Q: The target is a DUF3168 domain-containing protein from Micromonospora: MTGTNVYAAKKALFDGLAALTAPGQPLEGIQVAYAFPGDVELECVYGGGVRFVHDDETAERWVVTGEVALISVYIRVNRKEPRAVAAADTRCAAIFGQIVSVLRSYPSLGGGMTVTGVTQGQGDYDQPQDETVSVLGVQVRVESQITYGAGG

The starting minibinder is: SELQEQYFEIIQFVLKVFAGRFKQAGITDEEVDRVFYEMWNEGPPDTGKELVEFIEELFERLYALAQ

A model of the two together, with the target as the first chain:
Amino acid sequence: MTGTNVYAAKKALFDGLAALTAPGQPLEGIQVAYAFPGDVELECVYGGGVRFVHDDETAERWVVTGEVALISVYIRVNRKEPRAVAAADTRCAAIFGQIVSVLRSYPSLGGGMTVTGVTQGQGDYDQPQDETVSVLGVQVRVESQITYGAGG
Amino acid sequence: SELQEQYFEIIQFVLKVFAGRFKQAGITDEEVDRVFYEMWNEGPPDTGKELVEFIEELFERLYALAQ
Repeated sequence: MTGTNVYAAKKALFDGLAALTAPGQPLEGIQVAYAFPGDVELECVYGGGVRFVHDDETAERWVVTGEVALISVYIRVNRKEPRAVAAADTRCAAIFGQIVSVLRSYPSLGGGMTVTGVTQGQGDYDQPQDETVSVLGVQVRVESQITYGAGG
Repeated sequence: SELQEQYFEIIQFVLKVFAGRFKQAGITDEEVDRVFYEMWNEGPPDTGKELVEFIEELFERLYALAQ
């Protein structure tokens, strides 16, 4: 029995994005990781925190409830030169646009889990010595159902 | 087309996410709209590769205004 699909949704989302890093695929050459990788590459898409809520409309029956999962996704671009914020932001925006395009085209994650939106965007940057890093954080909304039953 | 409409919406969302960065650079909302529509009228993207190229060129033109 599981009380939430949120971790399955995060895994399926990142497995799907990782599959798109193959030659000829939209994210070719970009590092994709479920969480911040220990050895981060210059262009990285990684997972962050998760949240979920359950839809109260079905809870009265103790059979099925809807779940909305919000999965944090970060796009990090590192330039090996100082004061390259515009270039780093530009690449973050391009990678983000491609991810949104793919998710809108192929929203099913399997297991009854569907991407229904990308919400909330916040950009930040850091300028360590001789480098520029742009990080874009967004939330991917995934809807599914939780079935109450004998072991879930 | 439906795909171009989808790309239009994606680009608008991207511009919204970066609006604070444009403002910090002194790029006005009017300038952002002007550059976007100039590029859109020159040729909207028709593929995912073209979407990426469009966004990259759009941001290059916008940040050039801050020079």

A: Every structure and effect here comes from comparing computed models, not from measurement.

Q: Does F18W+E56K make the binder bind the target better?

A: No, it is predicted to bind worse. Binder F18 originally rests against target D89, A93 and L136, while binder E56 lies on target T90 and A94 and forms a salt bridge with R91. The variant cannot be placed reliably. Tryptophan may crowd its site and lysine may repel R91, but their effects can't be separated.

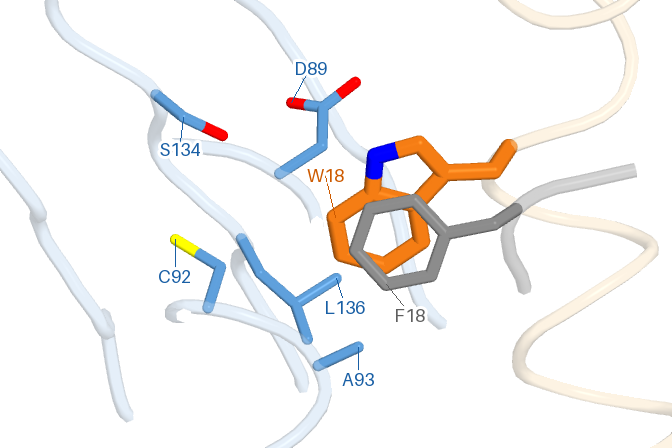
F18W near target D89, A93 and L136, with the old side chain gray, the new one orange and target residues blue. Each close-up shows one of several predicted models, with close polar atoms joined by dashes; some don't hold up in repeat predictions, and the text doesn't count them.

Q: True or false: E9D+F18Q strengthens binding.

A: False; modelled binding gets weaker, with no dependable pose. Binder E9 pairs with target R104, which the shorter aspartate may struggle to reach. Glutamine at binder position 18 puts a polar amide where a ring covered the target's nonpolar A93 and L136. Either could hurt.

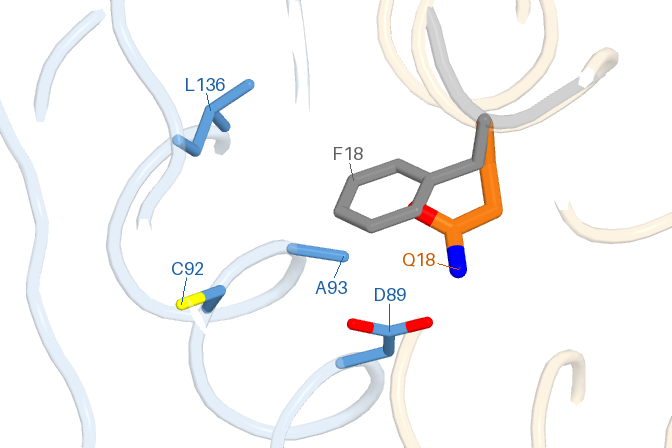
F18Q laid onto the earlier design's pose, beside target D89, C92, A93 and L136.

Q: Is the effect of Y63H on affinity positive, negative, or null?

A: Negative, in the prediction. Binder Y63, on helix 3, touches target A86 and hydrogen bonds to D89. The variant's placement is uncertain, but histidine is shorter and probably cannot stand in for the tyrosine hydroxyl at that carboxylate.

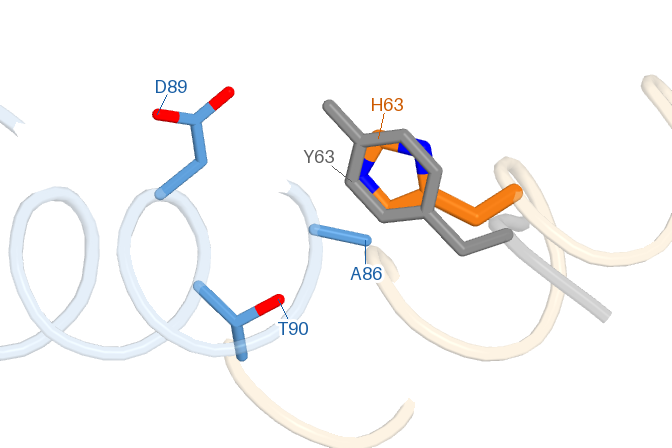
Y63H with target A86, D89 and T90.

Q: What about Q6E+I10V? Worth it?

A: Probably, yes. A large gain in binding is predicted, and this becomes the working design. On helix 1, binder E6 keeps glutamine's contact with target R104 and adds a salt bridge to it. The smaller binder V10 stays against target G97, V100 and S101 but no longer reaches R104. Binder F13 also picks up target V100, and binder V17 picks up target F96. Charge pairing and a closer fit of the helix may both contribute.

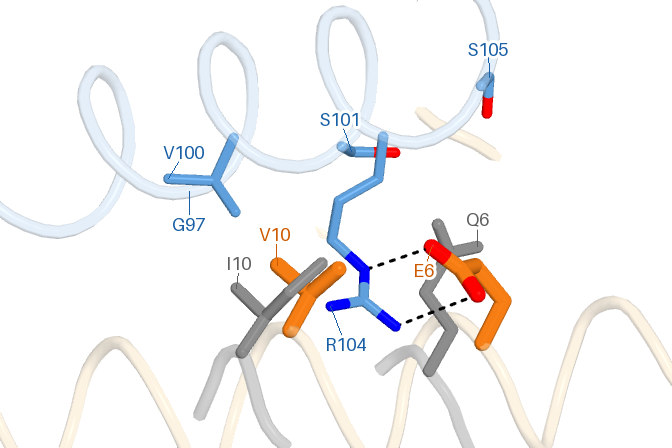
Q6E+I10V with target G97, V100, S101 and R104.

Q: Does L51F weaken binding?

A: No, it is expected to strengthen it greatly, so F51 joins the working design. On helix 3, binder L51 only grazes target G97, Q98 and S101, whereas phenylalanine settles against them. Glycine has no side chain, which plausibly leaves room for a broad ring. Elsewhere, binder R21 gains a hydrogen bond to target S134.

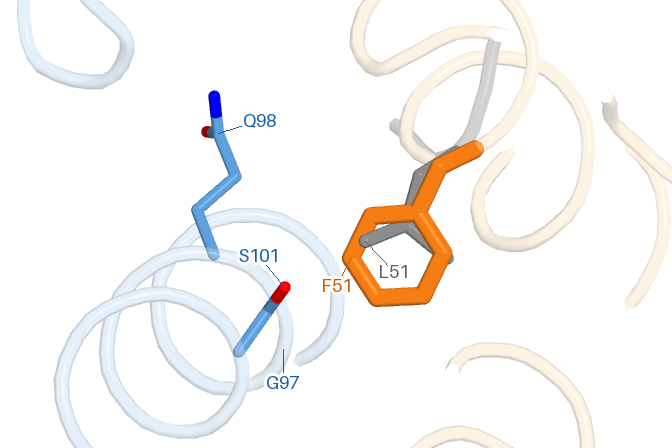
L51F with target G97, Q98 and S101.

Q: Is the E56I variant a weaker or stronger partner for the target?

A: Weaker, the prediction suggests. Isoleucine preserves the contact with target T90 and A94 but loses the salt bridge to R91. Covering that surface apparently doesn't make up for the missing charge, so E56 stays.

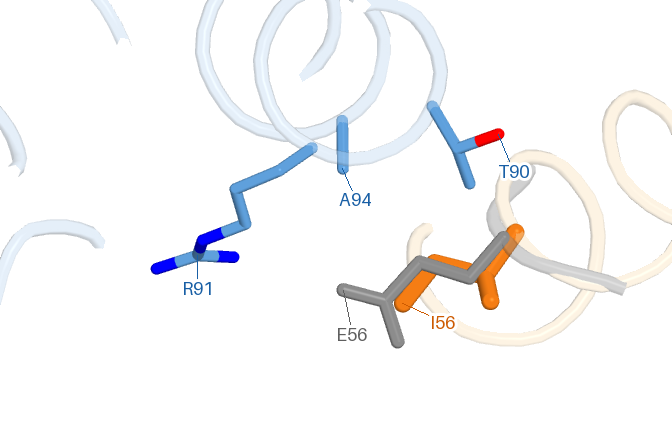
E56I with target T90, R91 and A94.

Q: Does V14Y+F59Y improve binding?

A: No, predicted binding is far worse. Binder V14 sits against target A93 and F96, and binder F59 against target T90 and A93. No trustworthy pose emerges for the variant. Both substitutions add bulk and a hydroxyl around A93, where space may be tight and polar groups hard to satisfy.

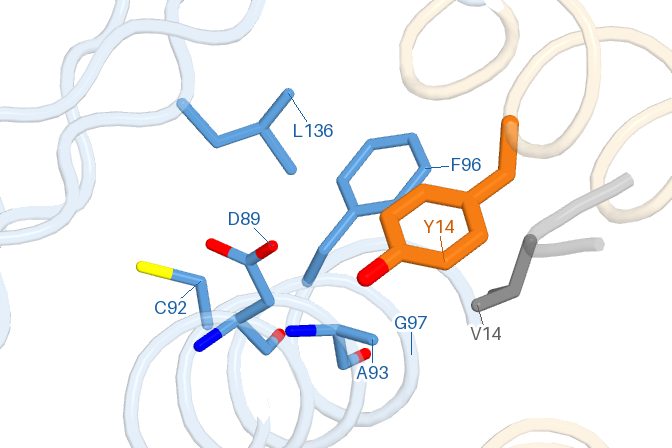
V14Y with target C92, A93, F96 and L136.

Q: True or false: V14K strengthens binding to the target.

A: False; computed binding falls sharply, and the binder has no clear placement. A long, charged lysine replaces a compact valine facing target A93 and F96. As with tyrosine, the likely lesson is that this spot suits something small and nonpolar.

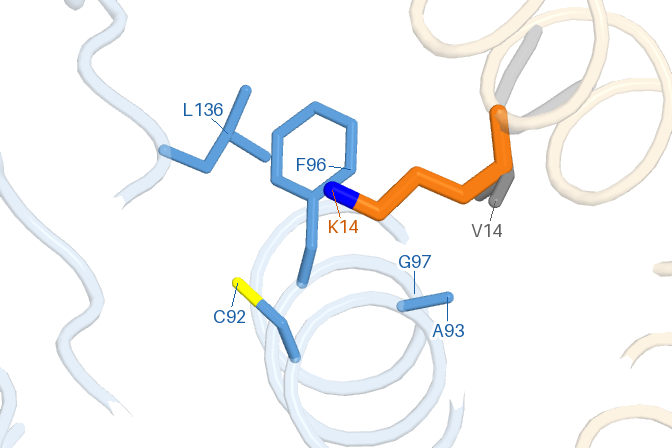
V14K laid onto the earlier design's pose, near target C92, A93, F96 and L136.

Q: Is the effect of I55T+E56N positive, negative, or null?

A: Strongly negative for predicted affinity. Binder I55 covers target A93 and A94, and threonine offers less nonpolar surface. Asparagine at binder position 56 lacks the charge that pairs with target R91. The new contacts are unresolved, and either substitution could be responsible.

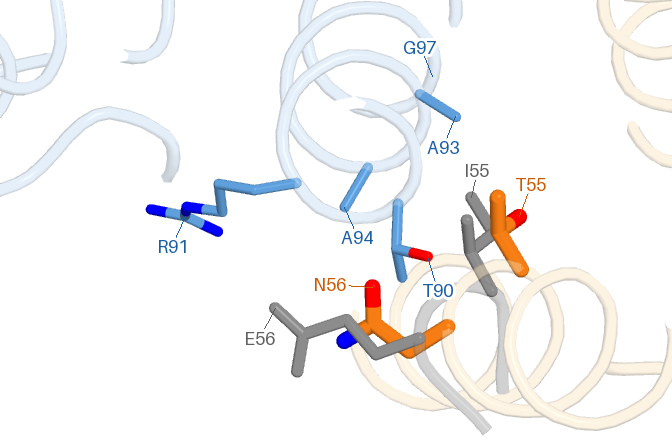
I55T+E56N with target T90, R91, A93 and A94.

Q: Is E56L worth making?

A: Probably not; binding is predicted to fall steeply. Like isoleucine, leucine cannot form the salt bridge with target R91, which again points to a role for the acid. This variant has no reliable pose, so the contacts don't explain why it fares worse than E56I.

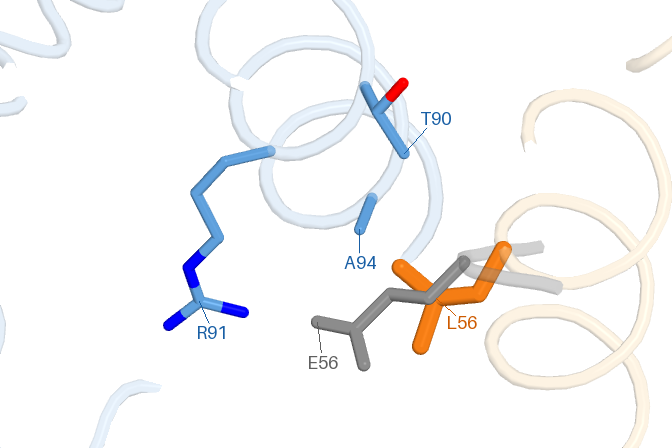
E56L with target T90, R91 and A94.

Q: Does F13L weaken binding?

A: No, modelled binding looks about the same. Binder F13 touches target F96, V100 and V118, and leucine keeps F96 and V100 while losing V118. A smaller hydrophobic side chain seems sufficient here, but with no clear gain the working design retains F13.

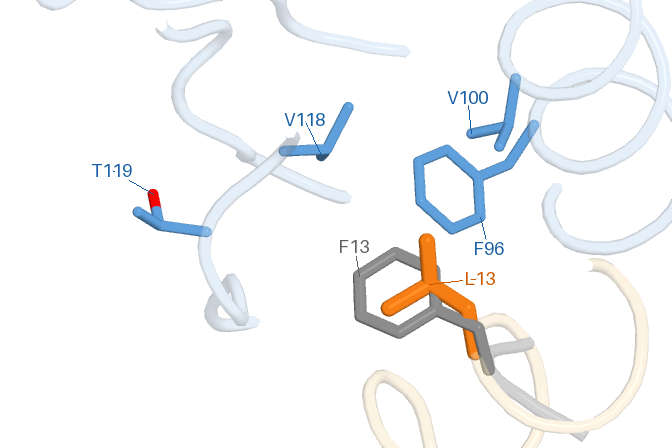
F13L with target F96, V100 and V118.

Q: Is E6K+Y63R a weaker or stronger partner?

A: Much weaker, by prediction, and its position on the target is unclear. Binder E6 pairs with target R104, which lysine would probably repel. Arginine at binder position 63 could in principle pair with target D89, but it gives up the ring that lies on A86 and D89. Each substitution's share is unknown.

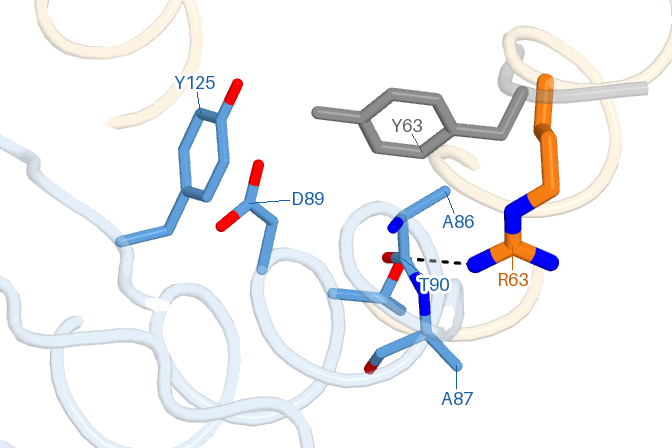
Y63R with target A86, D89, T90 and Y125.

Q: Does F22L+T47S make the binder bind better?

A: Yes, predicted binding goes up, and both substitutions enter the working design. Binder position 22 is on helix 1 and position 47 is in a loop. Neither touches the target consistently, before or after, so contacts don't explain the gain. An effect on the binder's own shape is possible.

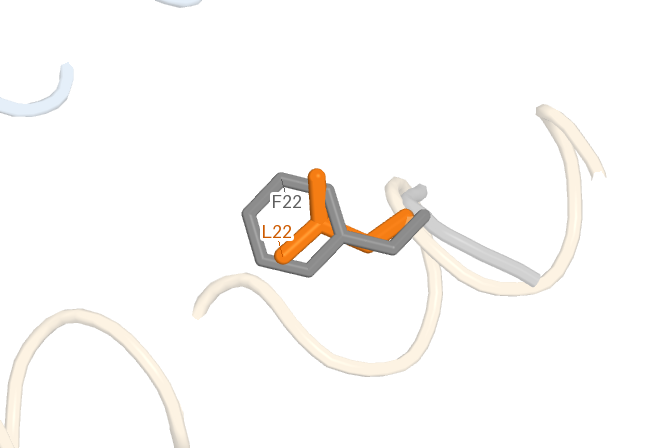
F22L, with no target residue close enough to be drawn.

Q: True or false: E9S+R21V strengthens binding.

A: False; binding is expected to be far weaker. Binder R21 forms a salt bridge with target D89, lies along G123 and Y125, and hydrogen bonds to S134 and the backbone of V135. Valine merely brushes D89 and Y125. Binder S9 likewise trades a salt bridge with target R104 for a glancing contact. Both losses plausibly matter.

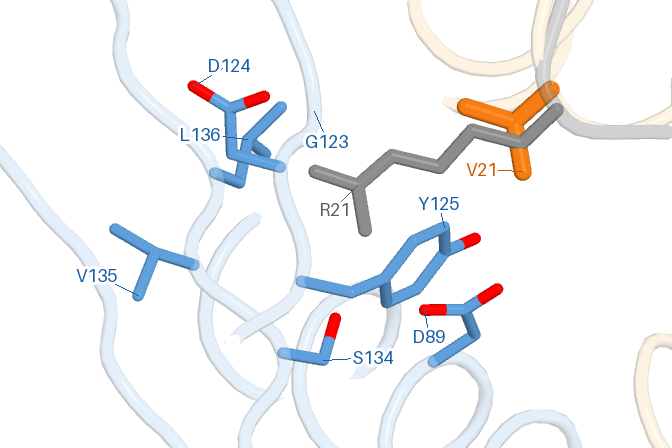
R21V with target D89, G123, Y125, S134 and V135.

Q: And E9L+R21I: positive, negative, or null?

A: Negative for computed affinity. Binder L9 hardly reaches target R104, and binder I21 only skims target D89, G123 and Y125. The drop is smaller than with serine and valine, perhaps because these side chains are larger, but the salt bridges and hydrogen bonds are still missing.

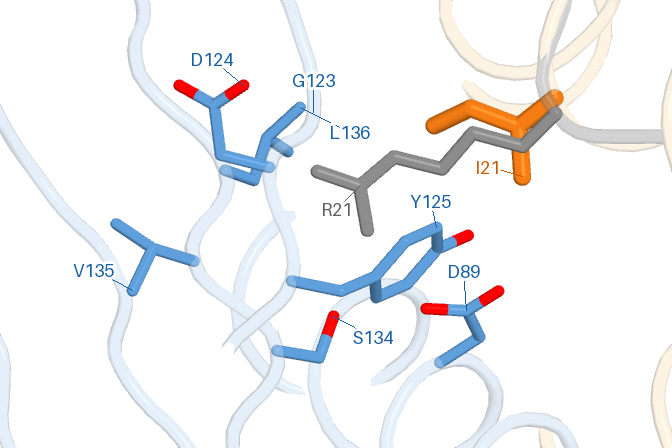
R21I with target D89, G123, Y125, S134 and V135.

Q: What about E6L+F59Y? Worth it?

A: Probably not; a large loss of binding is predicted, with no settled pose. Leucine removes the binder's charge at position 6, opposite target R104, and tyrosine adds a hydroxyl to the ring facing target T90 and A93. Both variants containing F59Y fare badly, but neither isolates it.

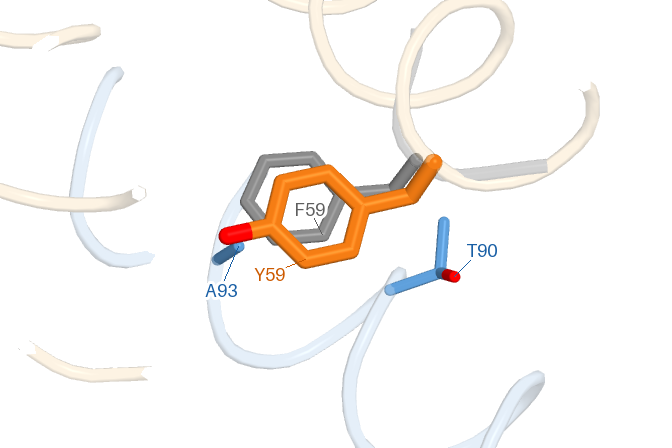
F59Y with target T90 and A93.

Q: Which design comes out best overall?

A: The one carrying Q6E+I10V+F22L+T47S+L51F. It is predicted to bind far better than the start, with a confidently modelled interface. Its sequence is: SELQEEYFEVIQFVLKVFAGRLKQAGITDEEVDRVFYEMWNEGPPDSGKEFVEFIEELFERLYALAQ

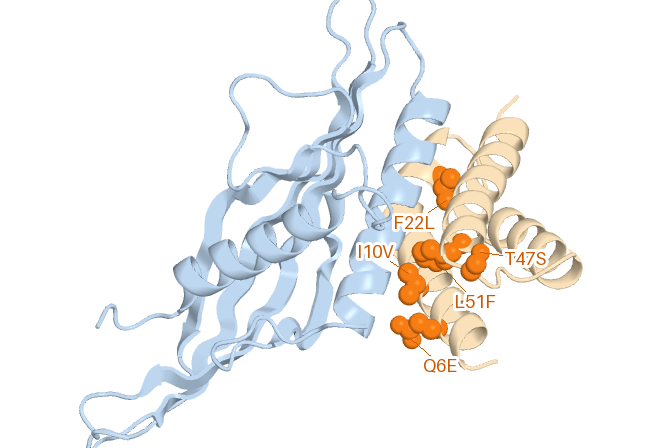
The final complex, with the target pale blue, the binder pale orange and side chains that differ from the start as orange spheres.

Q: What does this target want from a binder?

A: The predictions favor a nonpolar face along the target helix that carries A93, F96, G97 and V100. On the binder, that means compact valines at 10, 14 and 17, isoleucine at 55, and phenylalanines at 18, 51 and 59. The ring at 51 is the clearest individual gain, while position 13 accepts leucine or phenylalanine.

Around that face, they favor matched polar partners: binder E6 and E9 for target R104, binder E56 for target R91, and binder R21 and Y63 for target D89, with R21 also reaching the neighboring target strands.

They disfavor lysine at binder position 14, histidine at 63 and hydrophobic replacements for E56. Paired substitutions also suggest, less directly, avoiding polar or oversized groups in the nonpolar face and the loss of charge at 6, 9 or 21.